The target was phosphoribosylformylglycinamidine synthase from Elusimicrobiota, possibly a single domain of it.

Target sequence: MFEIEICTKKGFKNSHGEHVLSDISGIGIEGITEVEYSPLYVIDGDITSAEAQTIALELLSDKIIETYTCRYGKPRVEESLKTGFSAGIAVSKTAAFADSVISQRSAFFVIEVWYKKGVTDTVSESVIKAVKDLGIEKEIKVKTGHKYYLYGKVSKTVLNYIATKLLANTLVQEYVVQHNEIYN

Starting minibinder sequence: MIEEIIKVLEEAKQEVSKQIDEVSKEMKENKGDKEKRRKLIPMFRILLKLQREIVWFLDRLRASA

Here is the predicted structure of the unmutated complex.
């Protein structure tokens, strides 16, 4: 199983993150200074690491403005990070160009939003079709998600309010919250 | 008003999905033509990105509703 994250390259605008930041401010929440958004994809099936890399590079990312990470293993949601905190995660990204701008920050939070079990994921169906048309003719399942990096300081109550008011349609989606700090 | 925006976005999602199906059909019909398939892959990527954008906005609007 592979998890793919599509990240905005250094020097390019993360317009989805800026839109979310504006909405947070618009509902009167202070304490969040920056938001970054990354699309998430989980691919399950009899594919190789090389095939997963090809999918990420050729199909899912725009290599001019984006980078990607590709991780082998279960999604973080399925690894029971549902406590709302994931202490000890240093901000470390591996990508083809390794140009993450996340540095020198004392704290940030991660909110991941995924469809609930049994909910139709239209984008996942399109990705499955496209992967087959690339010539990777293996039976695969795909899930898509949304990953938000929220920089600043707010309470857990405020984070859950942001998630349920702005980020997740809780009828069909679920979310997990992680708290990360950068140590010297 | 939000309901009308959602309806417009749902219609757009359906149209983009239809275009993805058309590109997929063309890929299958040109299975042995590597140059044509090379041109079609970027079309998949653009359409997938557009579909993802529409879905992102729909998910956000329904979260606020």
């Amino acid at each position: 199983m592979f998890e793919i994250e599509i990240c905005t390259k250094k020097g390019f605008k993360n317009s989805h993150g800026e839109h979310v930041l504006s909405d947070i401010s618009g509902i009167g929440i202070e304490g969040i200074t920056e938001v970054e958004y990354s699309p998430l994809y989980v691919i399950d099936g009899d594919i190789t690491s090389a095939e997963a890399q090809t999918i990420a590079l050729e199909l899912l990312s725009d290599k001019i403005i984006e980078t990607y990470t590709c991780r082998y293993g279960k999604p973080r949601v399925e690894e029971s990070l549902k406590t709302g905190f994931s202490a000890g995660i240093a901000v470390s990204k591996t990508a083809a160009f390794a140009d993450s701008v996340i540095s020198q920050r004392s704290a940030f939070f991660v909110i991941e939003v995924w469809y609930k079990k049994g909910v139709t994921d239209t984008v996942s169906e399109s990705v499955i079709k496209a992967v087959k048309d690339l010539g990777i003719e293996k039976e695969i399942k795909v899930k898509t998600g949304h990953k938000y990096y929220l920089y600043g300081k707010v309470s857990k109550t405020v984070l859950n309010y942001i998630a349920t008011k702005l980020l997740a349609n809780t009828l069909v989606q679920e979310y997990v919250v992680q708290h990360n700090e950068i140590y010297n | 008003m939000i309901e009308e925006i959602i309806k417009v976005l749902e219609e757009a999602k359906q149209e983009v999905s239809k275009q993805i199906d058309e590109v997929s059909k063309e890929m299958k019909e040109n299975k042995g033509d590597k140059e044509k398939r090379r041109k079609l892959i970027p079309m998949f990527r653009i359409l997938l990105k557009l579909q993802r954008e529409i879905v992102w906005f729909l998910d956000r609007l329904r979260a606020s509703a």

Every structure here was modelled, and every binding outcome is a prediction drawn from those models rather than a measurement.

## Mutant 1: Asp59Pro

In the binder's second helix, Asp59 hydrogen-bonded to target Tyr115, His146 and Gln173. Replacing it with proline was predicted to weaken binding greatly, so the starting design remained the incumbent, the best so far. Pro59 made no lasting contact, and neighbouring Arg60 lost its salt bridge to target Asp23. Proline probably both removed a polar anchor and strained the helix.

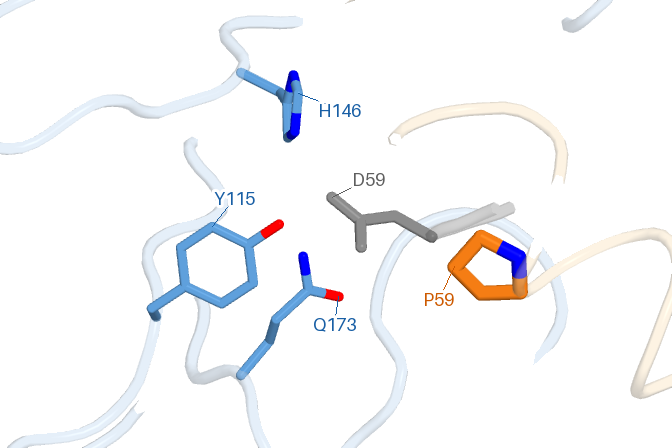
Asp59Pro beside target Tyr115, His146 and Gln173, with the old side chain gray, the new one orange and target residues blue. Here and below, any dashes link polar atoms that lie close in one sampled model; a bond that most other predictions lack is treated as absent in the text.

## Mutant 2: Gln51Met

Gln51, in the second helix, rested against target Val123 and hydrogen-bonded to Ser126. With methionine there, predicted binding was essentially unchanged, and the incumbent stayed. Met51 kept the Val123 contact without the hydrogen bond, suggesting that a flexible side chain of similar size was enough.

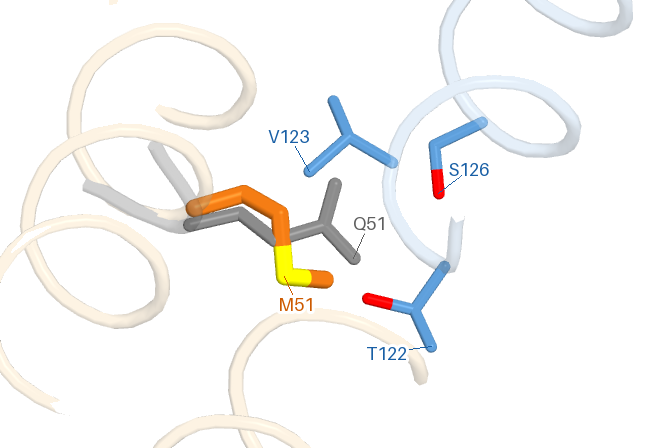
Gln51Met with target Thr122, Val123 and Ser126.

## Mutant 3: Ile20Ala and Leu48Arg

Ile20 in the first helix touched target Ser126, while Leu48 in the second lay against target Leu59, Ser126 and Val127. Together these edits were predicted to diminish binding severely, and the mutant could not be placed reliably on the target. Forcing a charge into a largely nonpolar patch was a plausible cause, though the smaller Ala20 may also have contributed.

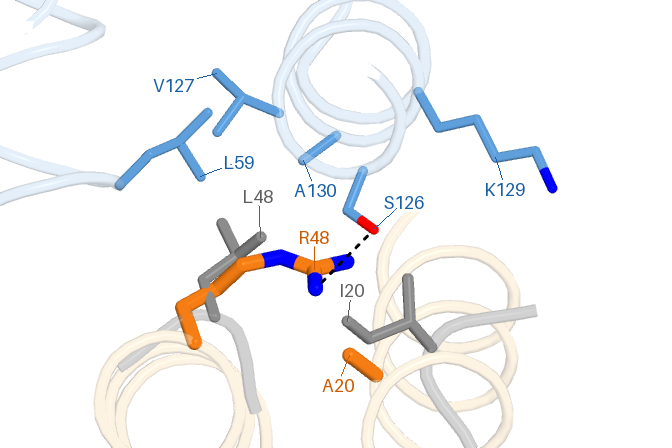
Leu48Arg and Ile20Ala near target Leu59, Ser126, Val127, Lys129 and Ala130.

## Mutant 4: Met1Gly and Asp21Ser

Met1, at the binder's tip, had no stable target contact, and Asp21 in the first helix formed a salt bridge with target Lys129. The pair of edits was predicted to strengthen binding, and this mutant became the incumbent. Gly1 made no steady contact either, and Ser21 only grazed Lys129. Elsewhere, binder Ser24, Arg37 and Phe44 gained contacts while Ile20, Met27 and Ile41 lost some. These exchanges did not clearly explain the gain, and neither edit could be credited alone.

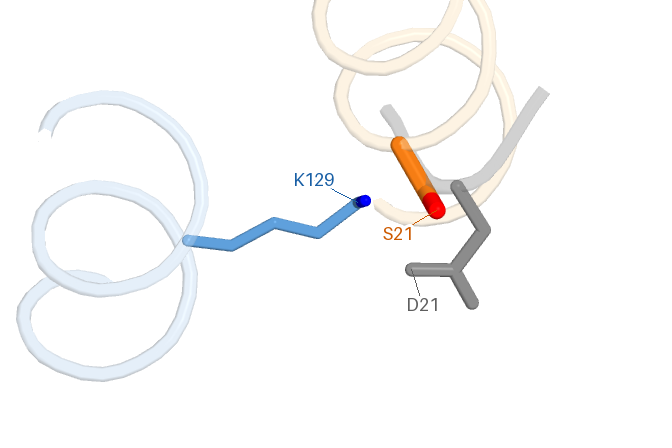
Asp21Ser beside target Lys129.

## Mutant 5: Arg52Trp and Asp59Arg

Arg52, in the second helix, lay across target Pro39, Tyr41 and Val123, hydrogen-bonding to Tyr41, His146 and the Gly145 backbone. Asp59 bonded to target Tyr115, Gln173 and Asn169. Predicted binding was drastically reduced, with no dependable docking arrangement. Both edits put bulkier residues into polar networks, and either could have disrupted the fit.

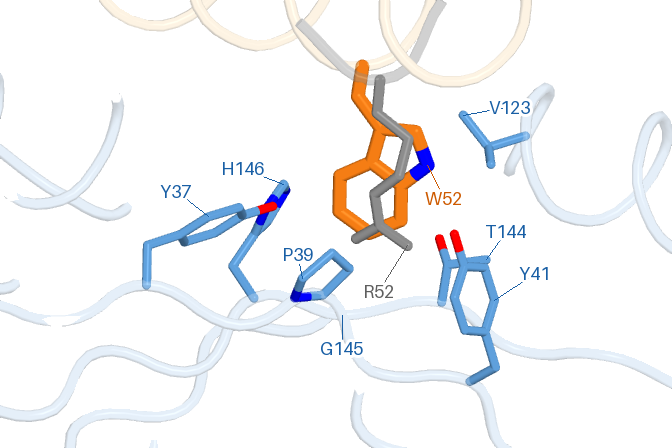
Arg52Trp among target Tyr37, Pro39, Tyr41, Val123, Thr144, Gly145 and His146.

## Mutant 6: Gln51Tyr

Gln51 still touched target Val123 and hydrogen-bonded to Ser126. Tyrosine in its place was predicted to weaken binding sharply. Tyr51 met Val123 and bonded to target Thr122, but binder Lys13 lost its contact with Thr122, and Glu53 its bond to target His16. Since methionine had been tolerated without the Ser126 bond, the ring's rigid bulk was the likelier problem.

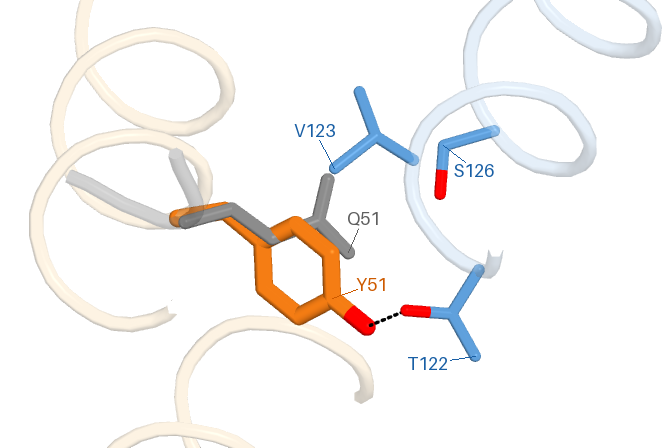
Gln51Tyr with target Thr122, Val123 and Ser126.

## Mutant 7: Ile41Glu and Ala63Val

Both sites lay in the second helix, where Ile41 brushed target Glu58 and Leu134, and Ala63 touched target Asn169. Predicted binding was reduced. Val63 kept its contact, but Glu41 brought a negative charge close to Glu58, and binder Arg37 lost its bonds to the target backbone. Repulsion was a reasonable explanation, although valine, which suits helices less well than alanine, may have shared the cost.

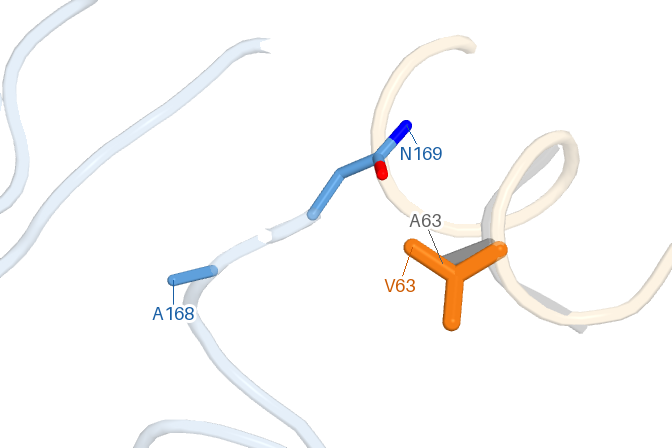
Ala63Val next to target Ala168 and Asn169.

## Mutant 8: Ser21Asn and Arg52Phe

Ser21 had only a glancing contact with target Lys129, whereas Arg52 hydrogen-bonded to target Tyr41, Gly145 and His146. This combination was predicted to diminish binding. Asn21 remained marginal, and Phe52 packed against target Pro39, Tyr41, Val123, Thr144 and His146 without any hydrogen bonds. Ring packing apparently could not replace arginine's polar interactions, though that edit was not tested alone.

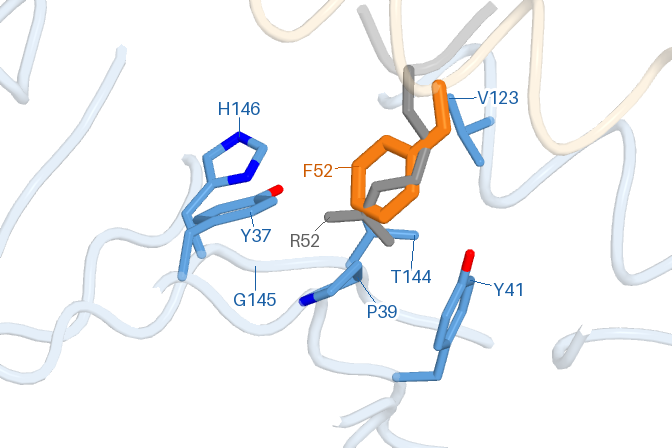
Arg52Phe among target Tyr37, Pro39, Tyr41, Val123, Thr144, Gly145 and His146.

## Mutant 9: Lys31Arg

Lys31, in the loop between the binder's helices, scarcely reached target Glu137. Arginine there was predicted to boost binding, making this mutant the incumbent. Arg31 formed a salt bridge with Glu137, lay against target Gly135 and hydrogen-bonded to the backbone of Lys132 and Asp133. Binder Arg37 traded its backbone bonds for a salt bridge with target Glu58. With charge conserved, the gain probably came from arginine's broad guanidinium group, well suited to the exposed carbonyls where a target helix ended.

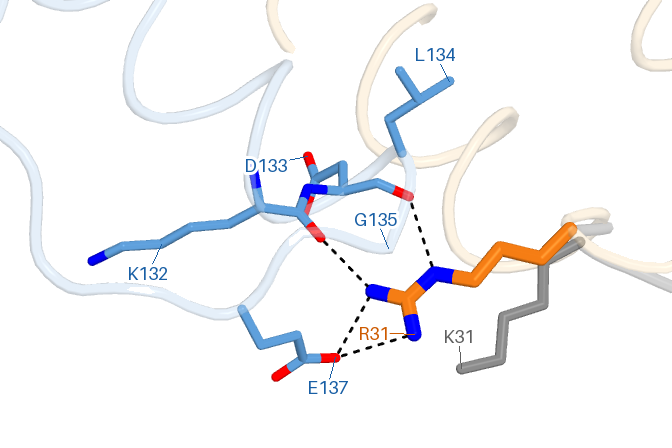
Lys31Arg with target Lys132, Asp133, Leu134, Gly135 and Glu137.

## Mutant 10: Met27Lys and Val55Ile

Met27 in the first helix rested on target Ala130, and Val55 in the second lightly touched target Tyr115 and Val123. Predicted binding was greatly reduced. Lys27 bonded to the backbone of target Asp133, and Ile55 met Thr122, but binder Ser24 and Lys28 lost packing against Asp133, and Lys13 its bond to Thr122. The new contacts may have displaced better ones, though the responsible edit was unclear.

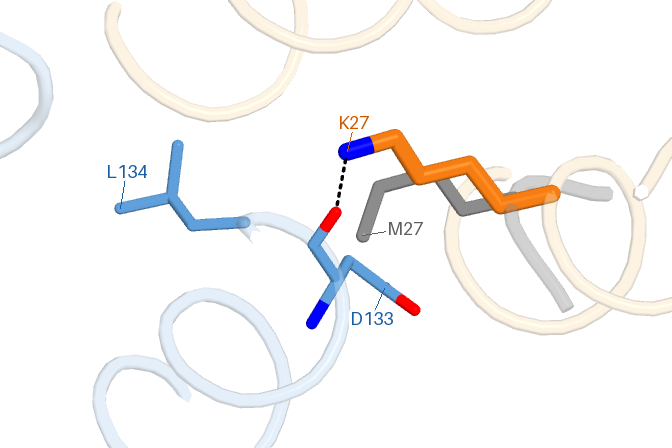
Met27Lys near target Asp133 and Leu134, with the old binder laid onto the new pose.

## Mutant 11: Met27Glu and Ile41Leu

Met27 and Ile41 made nonpolar contacts with target Ala130 and Leu134, respectively. These edits were predicted to weaken binding substantially. Leu41 kept Leu134 and also reached target Glu58, while Glu27 sat against the like-charged Asp133. Repulsion may have mattered, but both charged replacements of Met27 had given up Ala130, so lost nonpolar packing was another candidate. Neither was tested singly.

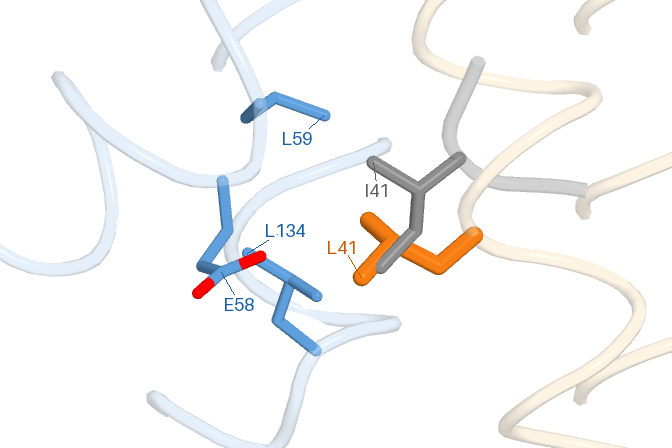
Ile41Leu with target Glu58, Leu59 and Leu134.

## Mutant 12: Lys28Gln

Lys28, late in the first helix, leaned on target Asp133. Glutamine there was predicted to diminish binding. Gln28 hardly reached Asp133, and binder Lys13 lost its hold on target Thr122. A long, positive side chain probably complemented this acidic spot better than a shorter, neutral one.

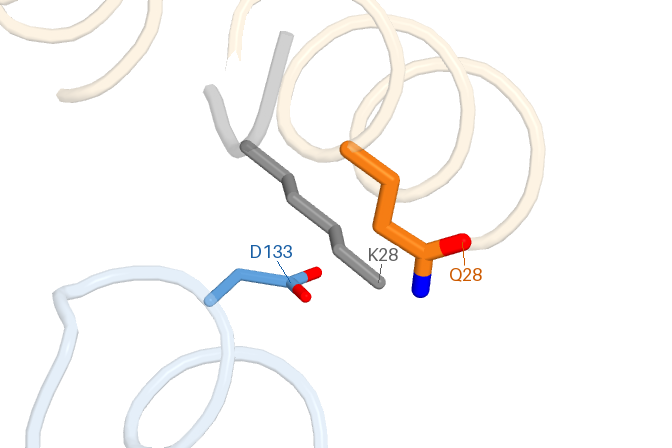
Lys28Gln beside target Asp133.

## Mutant 13: Gln51Pro and Arg60Pro

Gln51 contacted target Val123 and Ser126, while Arg60, further along the same helix, lay against target Leu166 and Leu167 and bonded to the Leu166 backbone. Predicted binding was severely reduced, and no trustworthy complex emerged. Proline cannot donate a backbone hydrogen bond, so these edits likely distorted the helix carrying most of the interface.

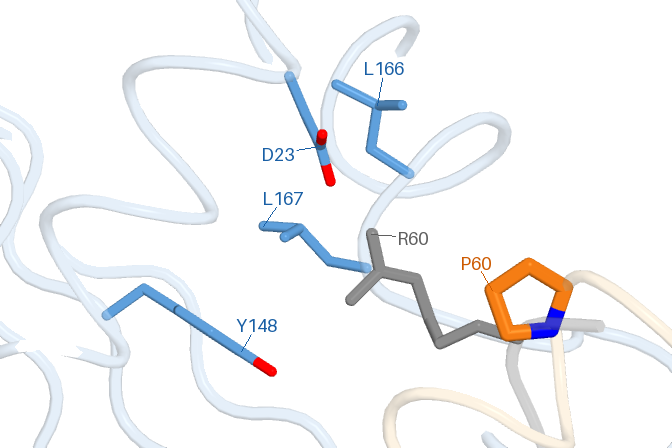
Arg60Pro near target Asp23, Tyr148, Leu166 and Leu167, with the mutant laid onto the earlier design's pose.

## Mutant 14: Ser17Met

Ser17, in the first helix, just skimmed target Thr122. Methionine left predicted binding about the same, and the incumbent was retained. Met17 packed against Thr122 and binder Gln51 gained bonds to it, but Lys13 lost its contacts there. The gains and losses seemed to cancel.

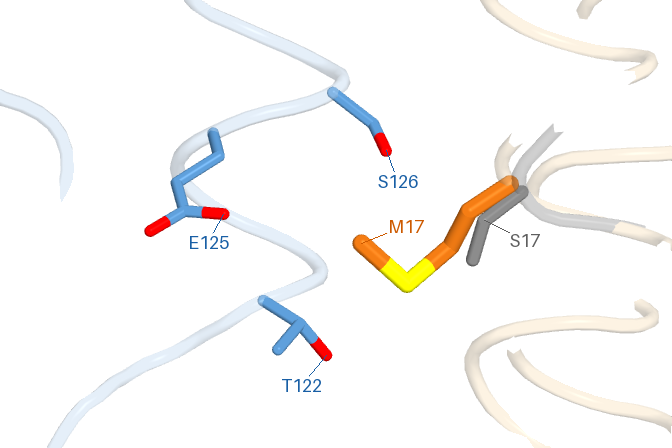
Ser17Met near target Thr122, Glu125 and Ser126.

## Mutant 15: Arg31Leu

Arg31 tied the binder's loop to target Glu137 and the backbone of Lys132 and Asp133. Leucine was predicted to weaken binding markedly. Leu31 touched only target Leu134, and binder Arg37 lost its salt bridge to target Glu58. Together with the earlier lysine comparison, this suggested that the site rewarded arginine's combination of charge, reach and hydrogen bonding.

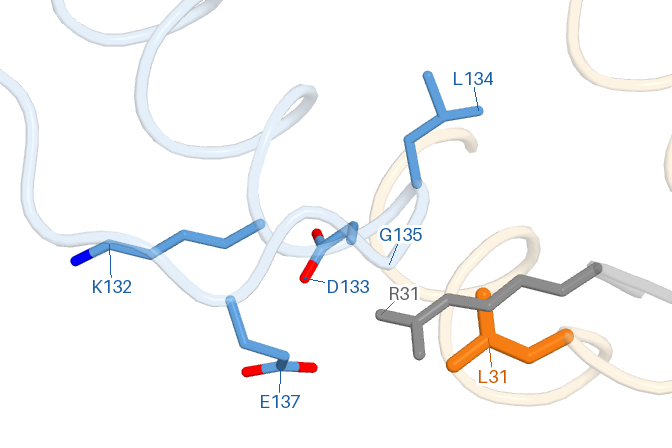
Arg31Leu with target Lys132, Asp133, Leu134, Gly135 and Glu137.

## Mutant 16: Phe44Trp

Phe44, in the second helix, sat against target Leu59 and Ala130. Predicted binding was effectively unchanged with tryptophan, so the edit was not kept. Trp44 additionally reached target Leu60 and Val127, while binder Arg52 lost packing against target Tyr41. The nonpolar patch apparently had room for a larger ring, without net benefit.

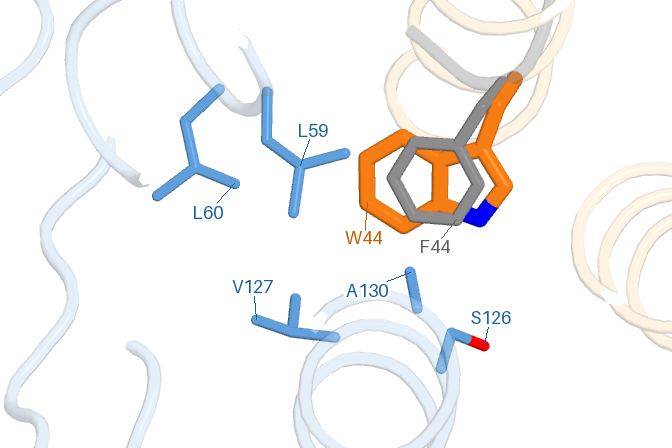
Phe44Trp among target Leu59, Leu60, Ser126, Val127 and Ala130.

## Mutant 17: Arg60Gln

Arg60 touched target Leu166 and Leu167 and bonded to the Leu166 backbone. Glutamine made no appreciable difference to predicted binding, and the incumbent stood. Gln60 retained only the Leu167 contact, implying that neither the charge nor the backbone bond was essential here.

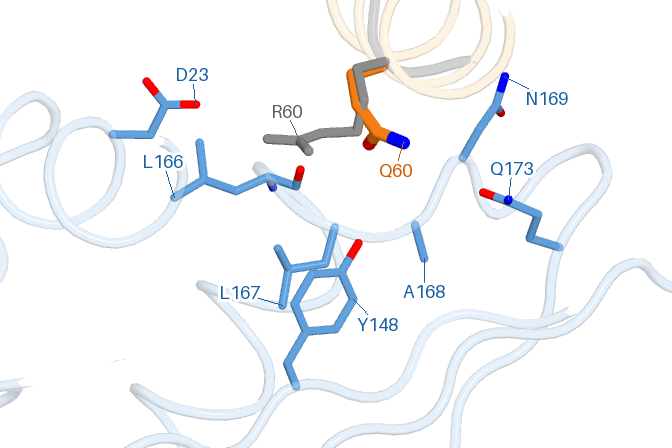
Arg60Gln with target Asp23, Tyr148, Leu166, Leu167, Ala168, Asn169 and Gln173.

## The final design

The best design overall was mutant 9, carrying Met1Gly, Asp21Ser and Lys31Arg. Its predicted binding was greatly improved over the start, and its interface was modelled with confidence.

Final sequence: GIEEIIKVLEEAKQEVSKQISEVSKEMKENRGDKEKRRKLIPMFRILLKLQREIVWFLDRLRASA

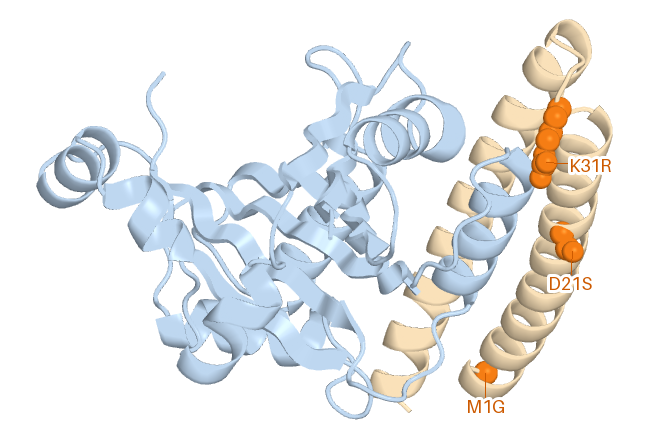
The final complex, with the target pale blue, the binder pale orange and side chains differing from the start as orange spheres.

The predictions favored an unbroken second helix bearing nonpolar residues at binder positions 41, 44 and 48, facing target Leu134, Leu59, Ala130 and Val127. Beside these, they favored keeping the hydrogen bonds of binder Arg52 to target Tyr41, Gly145 and His146, and of Asp59 to target Tyr115 and Gln173. Binder Trp56 lay against target His16, His19 and His146, but was never varied.

Around target Asp133 and Glu137, the models preferred arginine at binder position 31 and lysine at 28, with Met27 retained against Ala130. They tolerated methionine at binder positions 17 and 51, tryptophan at 44 and glutamine at 60.

They disfavored proline in the second helix, tyrosine at 51 and leucine at 31. Paired edits also argued, less directly, against charges at 27, 41 and 48 and aromatic rings at 52.